The target is the FAD-binding FR-type domain of the electron transfer subunit of probable dihydroorotate dehydrogenase B (NAD(+)) from Methanopyrus kandleri.

Target sequence: VKPIPAEVVENREECERTIVLRLRPERPIRWEPGQFLMLGISGVDEKPMAFSGGDDREFELTIEIVGPFTERCADLEPGDVVWVRGPYGKPFEV

Starting antibody Fv, numbered sequentially along each chain: VH: QVQLVQSGAEVKKPGSSVKVSCKASGGTFNRKRINWVRQAPGQGLEWMGGILPFFGTKNYAQKFQGRVTITADKSTSTAYMELSSLRSEDTAVYYCARLSWTIGAPGSYLDVWGQGTTVTVSS VL: QSVLTQPPSASGTPGQRVTISCSGSSSFMGTVYINWYQQLPGTAPKLLIYDNNQRASGVPDRFSGSKSGTSASLAISGLQSEDEADYYCAATADDSLDVVFGGGIKLTVL

Predicted starting complex, target first:
Amino acid sequence: VKPIPAEVVENREECERTIVLRLRPERPIRWEPGQFLMLGISGVDEKPMAFSGGDDREFELTIEIVGPFTERCADLEPGDVVWVRGPYGKPFEV
Amino acid sequence: QVQLVQSGAEVKKPGSSVKVSCKASGGTFNRKRINWVRQAPGQGLEWMGGILPFFGTKNYAQKFQGRVTITADKSTSTAYMELSSLRSEDTAVYYCARLSWTIGAPGSYLDVWGQGTTVTVSS
Amino acid sequence: QSVLTQPPSASGTPGQRVTISCSGSSSFMGTVYINWYQQLPGTAPKLLIYDNNQRASGVPDRFSGSKSGTSASLAISGLQSEDEADYYCAATADDSLDVVFGGGIKLTVL
């Protein structure tokens, strides 16, 4: 599946070593709790990130800062463009 | 426009310590690593370590592990490098430099450099 | 043993094209993107090329970079006397953000 662009709407510190990115994708992405998104911000690498809020037009990813890729995520600013593909994974069962 | 301004030259005796400062202006301090690189007279560039001020996370070159301490003060937008147990071989110009990257491109690079701080260790 | 190896010096005459090289092991070179720094005498280094072949802001297009196999190259066309400087290749390790410099090469413009 080809990734699509998404605009960073907000990048906030949630707690120690954890940020929340709010993204607005070029096209809606329908997702359900328990699914994940592949987030790409470099030309080489992408990582799975859990959906943690929002809707199909504007959603949030909660990201623990554990290494170089996630340090780059912490450096993103509103208006930056990232690349996303998904959703993937099974939704939580109710 | 981001600038990095370093503290002034130091003359130190062997066995002492030196602490060099690197103050950032004109941009976001917290979210990019500040690296320290030194250059002995007539020699090449030597990376010492760096810090991500946002979380205080550090990486050190193995050669300097145990002698170098890198810190940051977010309230003053200033990074510090302290080198202990100085020897004459530590005579060098010490630079700070900011690690940056471009979205959609794979690598990281040192895009802004301080002017350098000369440290002379003499007996 | 240096991770990135550069010859100690190179020379050229004004108007000439010169190529400055940088090499490393196949495993290292396959995992990194090469940056180039220019250091004029008595000054701090300046970013010239990043990500193998991208020019930094304000760098003239007569500077170009490339990487192939175990080697990276900086080419300077239309060589000028002000290009006399030390040139360093460098890389940032993707997994640790440790920075590695080559030994540097002194370019003399004759």

All the structures and binding outcomes here are computed predictions, and none has been measured.

## Design 1: heavy Arg33→Tyr and Phe55→Met

In the starting antibody, heavy Arg33 in CDR-H1 forms a salt bridge with target Glu71, and heavy Phe55 in CDR-H2 rests against target Arg17 and Ile65. With both replaced, predicted binding is reduced, so the start remains the running best. No reliable bound structure emerges. Losing the charge that pairs with Glu71 is a plausible cost, but the effects of the two mutations can't be separated.

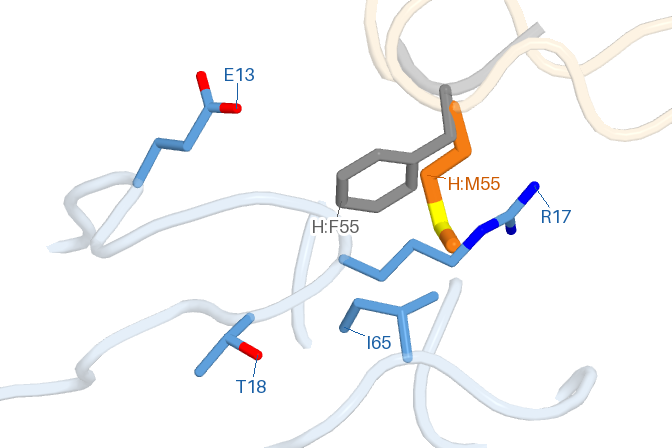
Heavy Phe55→Met overlaid on the starting pose, with the old side chain gray, the new one orange, and target Glu13, Arg17, Thr18 and Ile65 blue. Throughout, dashed lines are the polar contacts of just the one model drawn; the text counts only contacts that most of the models share.

## Design 2: heavy Ser108→Trp

Heavy Ser108, in CDR-H3, hydrogen-bonds to target Arg72. Tryptophan here is expected to enhance affinity greatly, and this design becomes the running best.

The indole gives up that hydrogen bond and lies against target Pro68 and Arg72, both in a helix. A broad ring probably covers the proline and the long arginine side chain as serine cannot. Elsewhere, heavy Arg31 gains hydrogen bonding to target Asn11, and heavy Thr57 to target Arg17. Heavy Ile103 leaves target Leu76, and heavy Gly104 loses its backbone bonds to target Ile41 and Gly43.

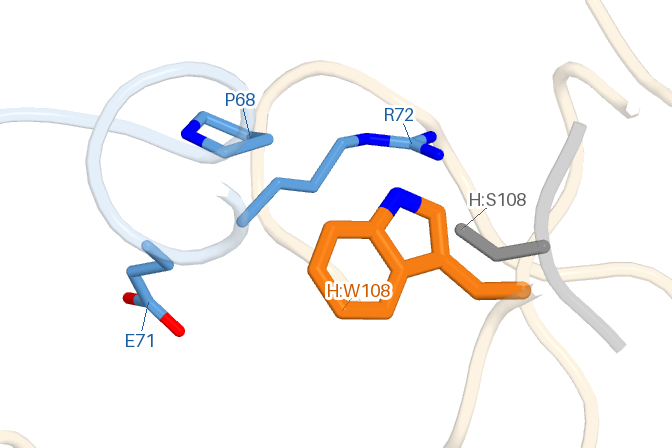
Heavy Ser108→Trp with target Pro68, Glu71 and Arg72.

## Design 3: heavy Trp108→Ile

Isoleucine replaces the tryptophan now covering target Pro68 and Arg72. The predicted effect is strongly negative, and Trp108 stays. The variant can't be placed on the target with confidence. Hydrophobicity alone seems insufficient here, perhaps because a short, branched side chain lacks the reach and flat face of an indole.

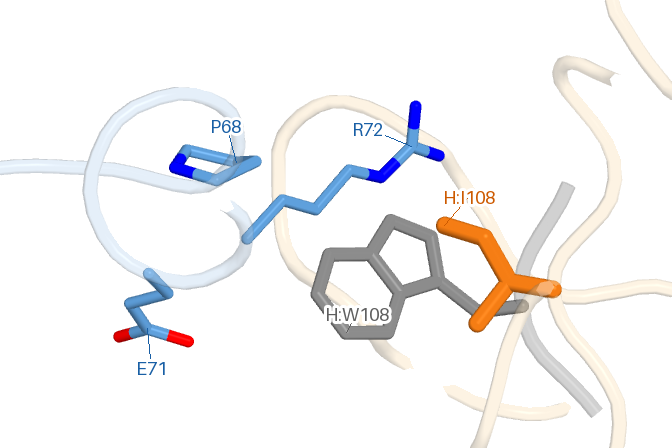
Heavy Trp108→Ile beside target Pro68, Glu71 and Arg72.

## Design 4: heavy Lys32→Arg and Trp108→Ser

Heavy Lys32 in CDR-H1 lies against target Asp75 and forms a salt bridge with it, while heavy Trp108 contacts target Pro68 and Arg72. The double mutant is expected to be a much weaker binder and is dropped. It has no dependable pose. Undoing the gain from design 2 could explain the result by itself, so it says little about whether arginine can stand in for Lys32.

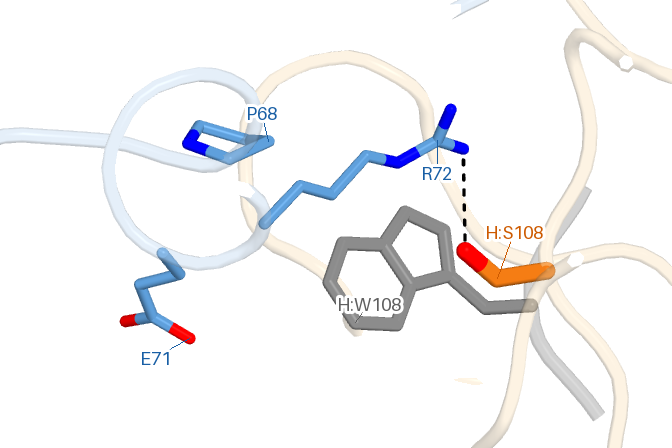
Heavy Trp108→Ser with target Pro68, Glu71 and Arg72.

## Design 5: heavy Arg31→Ile and Arg33→Tyr

Heavy Arg31 in CDR-H1 hydrogen-bonds to target Asn11 and the Ala74 backbone and leans on Asp75. Heavy Arg33 pairs with target Glu71. Predicted binding is about unchanged, and the running best stays.

The antibody, however, adopts a different pose, with heavy Ile31 against target Pro48 and heavy Tyr33 against target Phe36. The less polar pair appears to suit another patch, so the tie doesn't show that the arginines are dispensable at the original site.

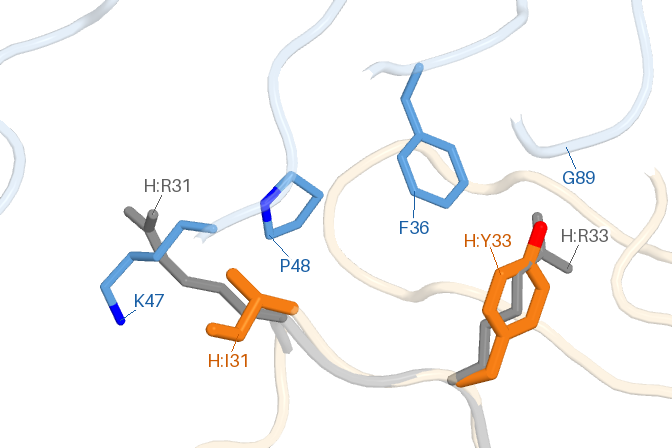
Heavy Arg31→Ile and Arg33→Tyr with target Phe36, Lys47, Pro48 and Gly89, the old binder overlaid on the new pose.

## Design 6: heavy Thr28→His and light Asp95→Tyr

Both positions are peripheral: heavy Thr28 in CDR-H1 grazes target Glu77, and light Asp95 in CDR-L3 grazes target Pro68. The pair is predicted to weaken binding and isn't kept. His28 gains a hydrogen bond to Glu77, Tyr95 still hardly reaches Pro68, and heavy Thr57 loses its bond to target Arg17. These contacts don't clearly explain the decline, but they show that a new hydrogen bond is no guarantee of a net gain.

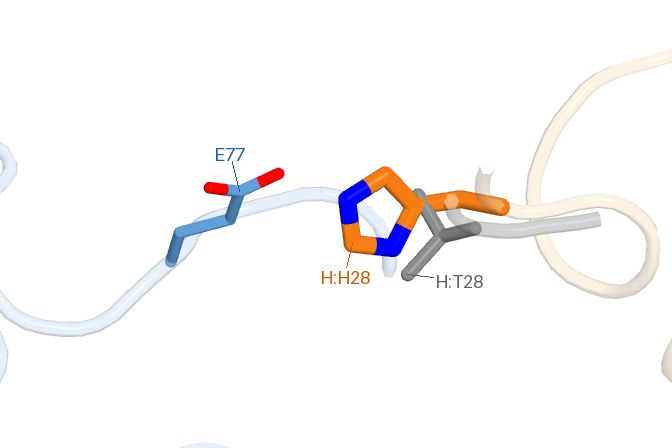
Heavy Thr28→His next to target Glu77.

## Design 7: heavy Ala105→Asp and Pro106→Gln

In CDR-H3, heavy Ala105 skims target Ser42, Gly43, Val44 and Arg72, and the backbone of heavy Pro106 hydrogen-bonds to that arginine. These mutations are expected to reduce affinity, so neither carries forward.

Gln106 keeps the backbone bond, and also contacts target Gly43 and hydrogen-bonds to its backbone. Asp105 only brushes target Ser42 and Val44. Losing proline's rigidity, or bringing an unpaired charge to the interface, may outweigh the added contacts.

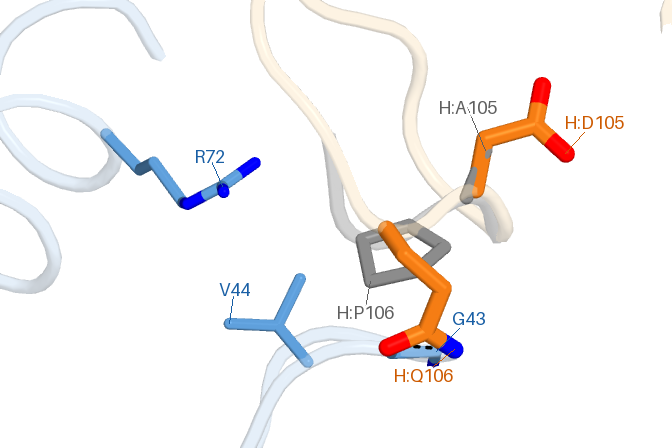
Heavy Ala105→Asp and Pro106→Gln with target Gly43, Val44 and Arg72.

## Design 8: heavy Trp101→Asn

Heavy Trp101 in CDR-H3 nestles against target Ile41, Arg72, Asp75 and Leu76 and hydrogen-bonds to Asp75. With asparagine, predicted binding is sharply reduced, and the tryptophan is retained. No convincing complex is modelled. Asparagine can donate a hydrogen bond too, but it is probably too small and polar to replace the ring's packing.

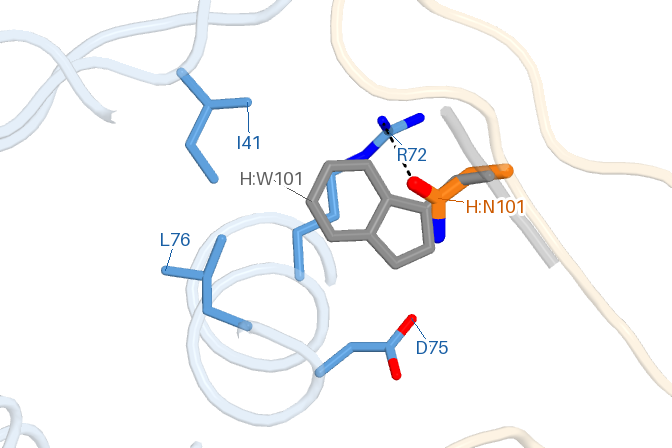
Heavy Trp101→Asn among target Ile41, Arg72, Asp75 and Leu76.

## Design 9: heavy Gly104→Thr

In the running best, heavy Gly104 in CDR-H3 makes a backbone-to-backbone hydrogen bond with target Ser42. Threonine is predicted to weaken binding greatly and is discarded.

Thr104 makes no consistent contact with the target, and the losses spread. Heavy Trp101 no longer packs against target Asp75, heavy Trp108 leaves target Pro68, and heavy Arg31 loses its bond to the target Asn11 backbone. The loop likely needs glycine's small size or backbone freedom to seat properly.

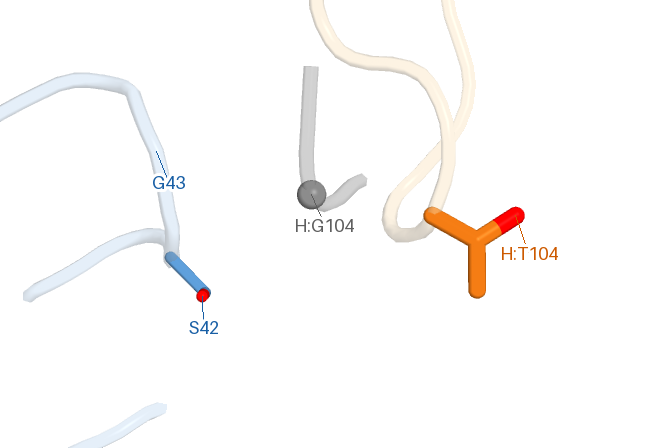
Heavy Gly104→Thr beside target Ser42 and Gly43.

## Design 10: heavy Arg31→Gly and light Leu97→Lys

Heavy Arg31 engages target Asn11, Ala74 and Asp75, while light Leu97 in CDR-L3 sits against target Pro68. Changing both has a large negative predicted effect, and the running best stands. The bound arrangement is uncertain. Glycine removes a hydrogen-bonding side chain and lysine puts a charge at a nonpolar contact, so either or both could be responsible.

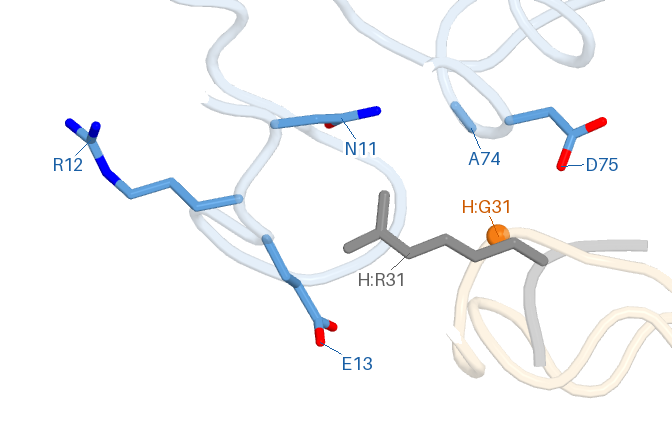
Heavy Arg31→Gly with target Asn11, Arg12, Glu13, Ala74 and Asp75.

## Design 11: heavy Leu52→Thr

Heavy Leu52 in CDR-H2 presses against target Glu71, the salt-bridge partner of heavy Arg33. The threonine variant is expected to be a far weaker binder, so leucine stays. There is no trustworthy pose to inspect. Leucine may cover the glutamate's methylene groups and shelter the salt bridge, which a shorter, polar side chain would do poorly.

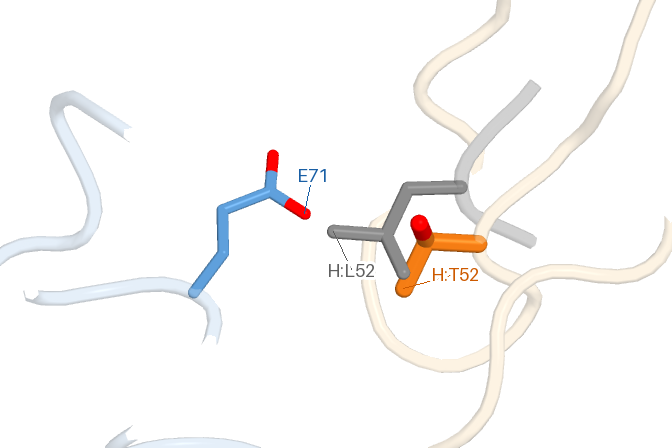
Heavy Leu52→Thr next to target Glu71.

## Design 12: heavy Phe55→Tyr

This mutation adds a hydroxyl to a ring that currently touches target Glu16, Arg17 and Ile65. Predicted binding is essentially unchanged, and the running best keeps phenylalanine. Tyr55 packs only against Arg17, while the hydrogen bonds from heavy Arg31 to the target Asn11 backbone and from heavy Thr57 to target Arg17 disappear. This part of the interface seems to tolerate some rearrangement.

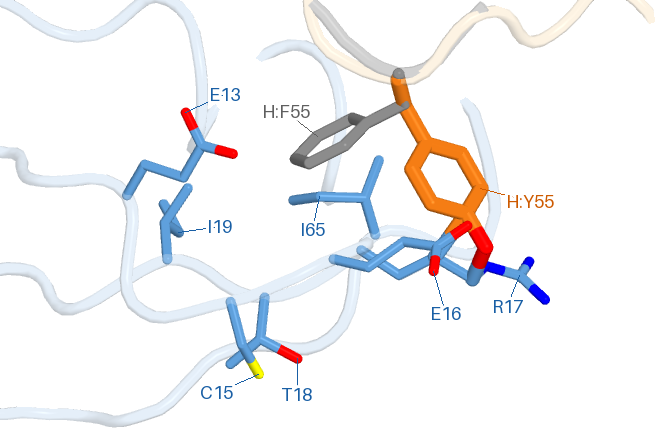
Heavy Phe55→Tyr with target Glu13, Cys15, Glu16, Arg17, Thr18, Ile19 and Ile65.

## Design 13: heavy Thr57→Ile and light Val32→Arg

Heavy Thr57 in CDR-H2 hydrogen-bonds to target Arg17, whereas light Val32 in CDR-L1 has no persistent target contact. Predicted binding is improved, and both mutations enter the running best.

Ile57 trades the hydrogen bond for packing against target Arg17 and Ile65. Nearby, heavy Phe55 gains contact with target Glu13 and Ile19, as heavy Phe54 lets go of Ile19. Better nonpolar coverage is a reasonable explanation. Light Arg32 makes no lasting contact either, but an indirect or electrostatic contribution can't be excluded.

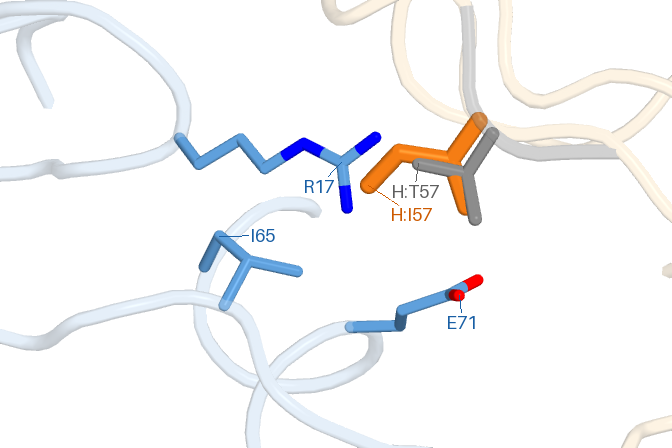
Heavy Thr57→Ile with target Arg17, Ile65 and Glu71.

## Design 14: heavy Lys32→Asn and Trp108→Glu

Heavy Lys32 supplies the salt bridge to target Asp75, and heavy Trp108 covers target Pro68 and Arg72. Replacing them is expected to reduce affinity severely, and neither change is kept. No binding mode is predicted with confidence. Glutamate could in principle pair with Arg72, but that apparently can't make up for losing the ring and the lysine's charge together.

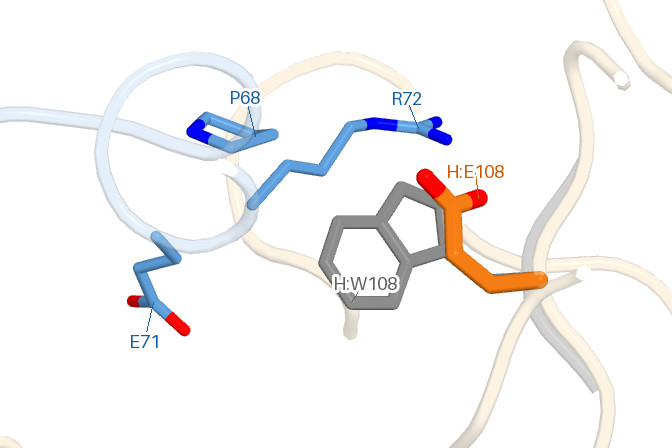
Heavy Trp108→Glu overlaid on the earlier pose, with target Pro68, Glu71 and Arg72.

## Design 15: heavy Phe55→Arg and Ala105→Leu

Heavy Phe55 now contacts target Glu13, Glu16, Arg17, Thr18, Ile19 and Ile65. Heavy Ala105 still only skims target Ser42, Gly43, Val44 and Arg72. Together the mutations are predicted to strengthen binding, making this the running best.

Arg55 lies against target Arg17 and Ile65, despite the like charge of Arg17, and Leu105 makes only glancing contact. The benefit may arise elsewhere: target Glu13 gains a hydrogen bond from heavy Asn30 and a salt bridge from heavy Arg31, and heavy Phe54 returns to target Ile19. Meanwhile, heavy Arg31 loses its bond to the target Asn11 backbone, heavy Ile57 leaves target Arg17, and heavy Ile103 leaves target Ile41. Neither mutation is tested alone, so neither can take the credit.

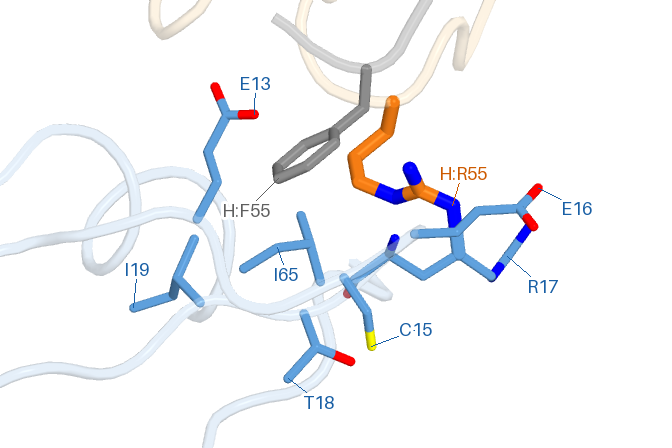
Heavy Phe55→Arg with target Glu13, Cys15, Glu16, Arg17, Thr18, Ile19 and Ile65.

## Design 16: heavy Lys32→His

Here heavy Lys32, which packs against target Asp75 and pairs with its charge, is changed on its own. The predicted effect is strongly negative, and lysine stays.

His32 still touches Asp75 but forms no salt bridge. Heavy Gly104 shifts its backbone bond from target Ser42 to Ile41, and heavy Pro106 and light Asp94 gain contact with target Val44. Histidine is shorter and mostly neutral, so the missing charge pair is the likeliest cause.

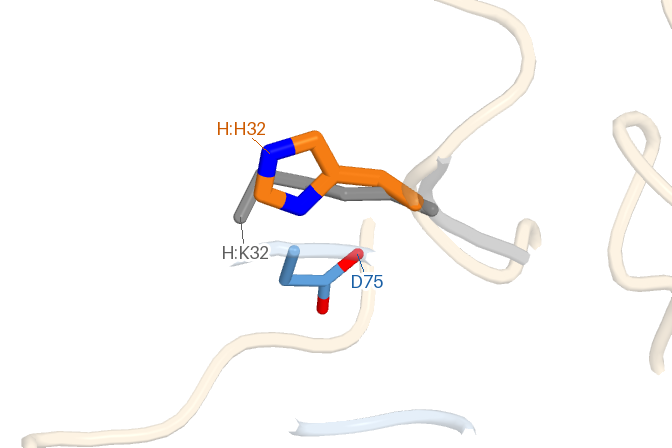
Heavy Lys32→His beside target Asp75.

## What this target wants

The overall best is design 15, which is expected to be a much stronger binder than the start and has a confidently modelled interface. It carries heavy Phe55→Arg, Thr57→Ile, Ala105→Leu and Ser108→Trp, plus light Val32→Arg.

Final sequence: VH: QVQLVQSGAEVKKPGSSVKVSCKASGGTFNRKRINWVRQAPGQGLEWMGGILPFRGIKNYAQKFQGRVTITADKSTSTAYMELSSLRSEDTAVYYCARLSWTIGLPGWYLDVWGQGTTVTVSS VL: QSVLTQPPSASGTPGQRVTISCSGSSSFMGTRYINWYQQLPGTAPKLLIYDNNQRASGVPDRFSGSKSGTSASLAISGLQSEDEADYYCAATADDSLDVVFGGGIKLTVL

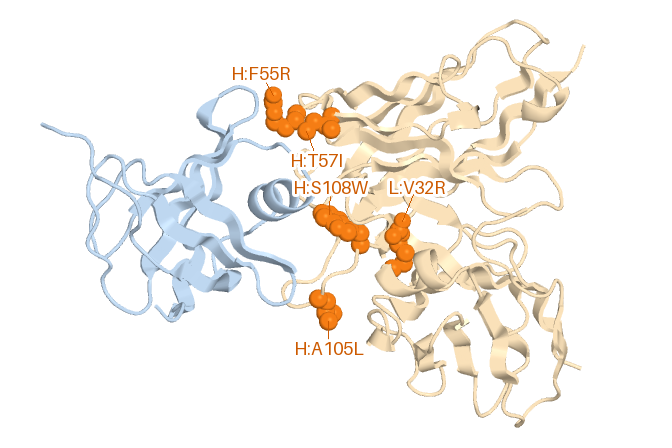
The whole final complex, with the target pale blue, the binder pale orange and side chains that differ from the start as orange spheres.

The predictions favor a mostly heavy-chain interface centred on the target's helical residues Pro68, Glu71, Arg72, Ala74 and Asp75. Single mutations give the clearest support for large aromatic side chains at heavy Trp101 and Trp108, a positive charge at heavy Lys32 facing target Asp75, an aliphatic side chain at heavy Leu52 against target Glu71, and heavy Gly104 for a close backbone approach to target Ser42.

With less certainty, because they change only in pairs, the predictions favor heavy Arg31 and Arg33 opposite target Glu13 and Glu71, light Leu97 against target Pro68, and nonpolar heavy Ile57 near target Ile65. Framework residue heavy Lys74 also pairs with target Glu13, though it is never varied. Heavy position 55 looks more permissive, accepting tyrosine and, alongside heavy Leu105, arginine.

The changes to avoid, on these predictions, are shrinking either tryptophan, removing the charge at heavy 32, and putting threonine at heavy 52 or 104. Added hydrogen bonds at the rim come with no net predicted gain in designs 6 and 7, so preserving the central packing and charge pairing comes first.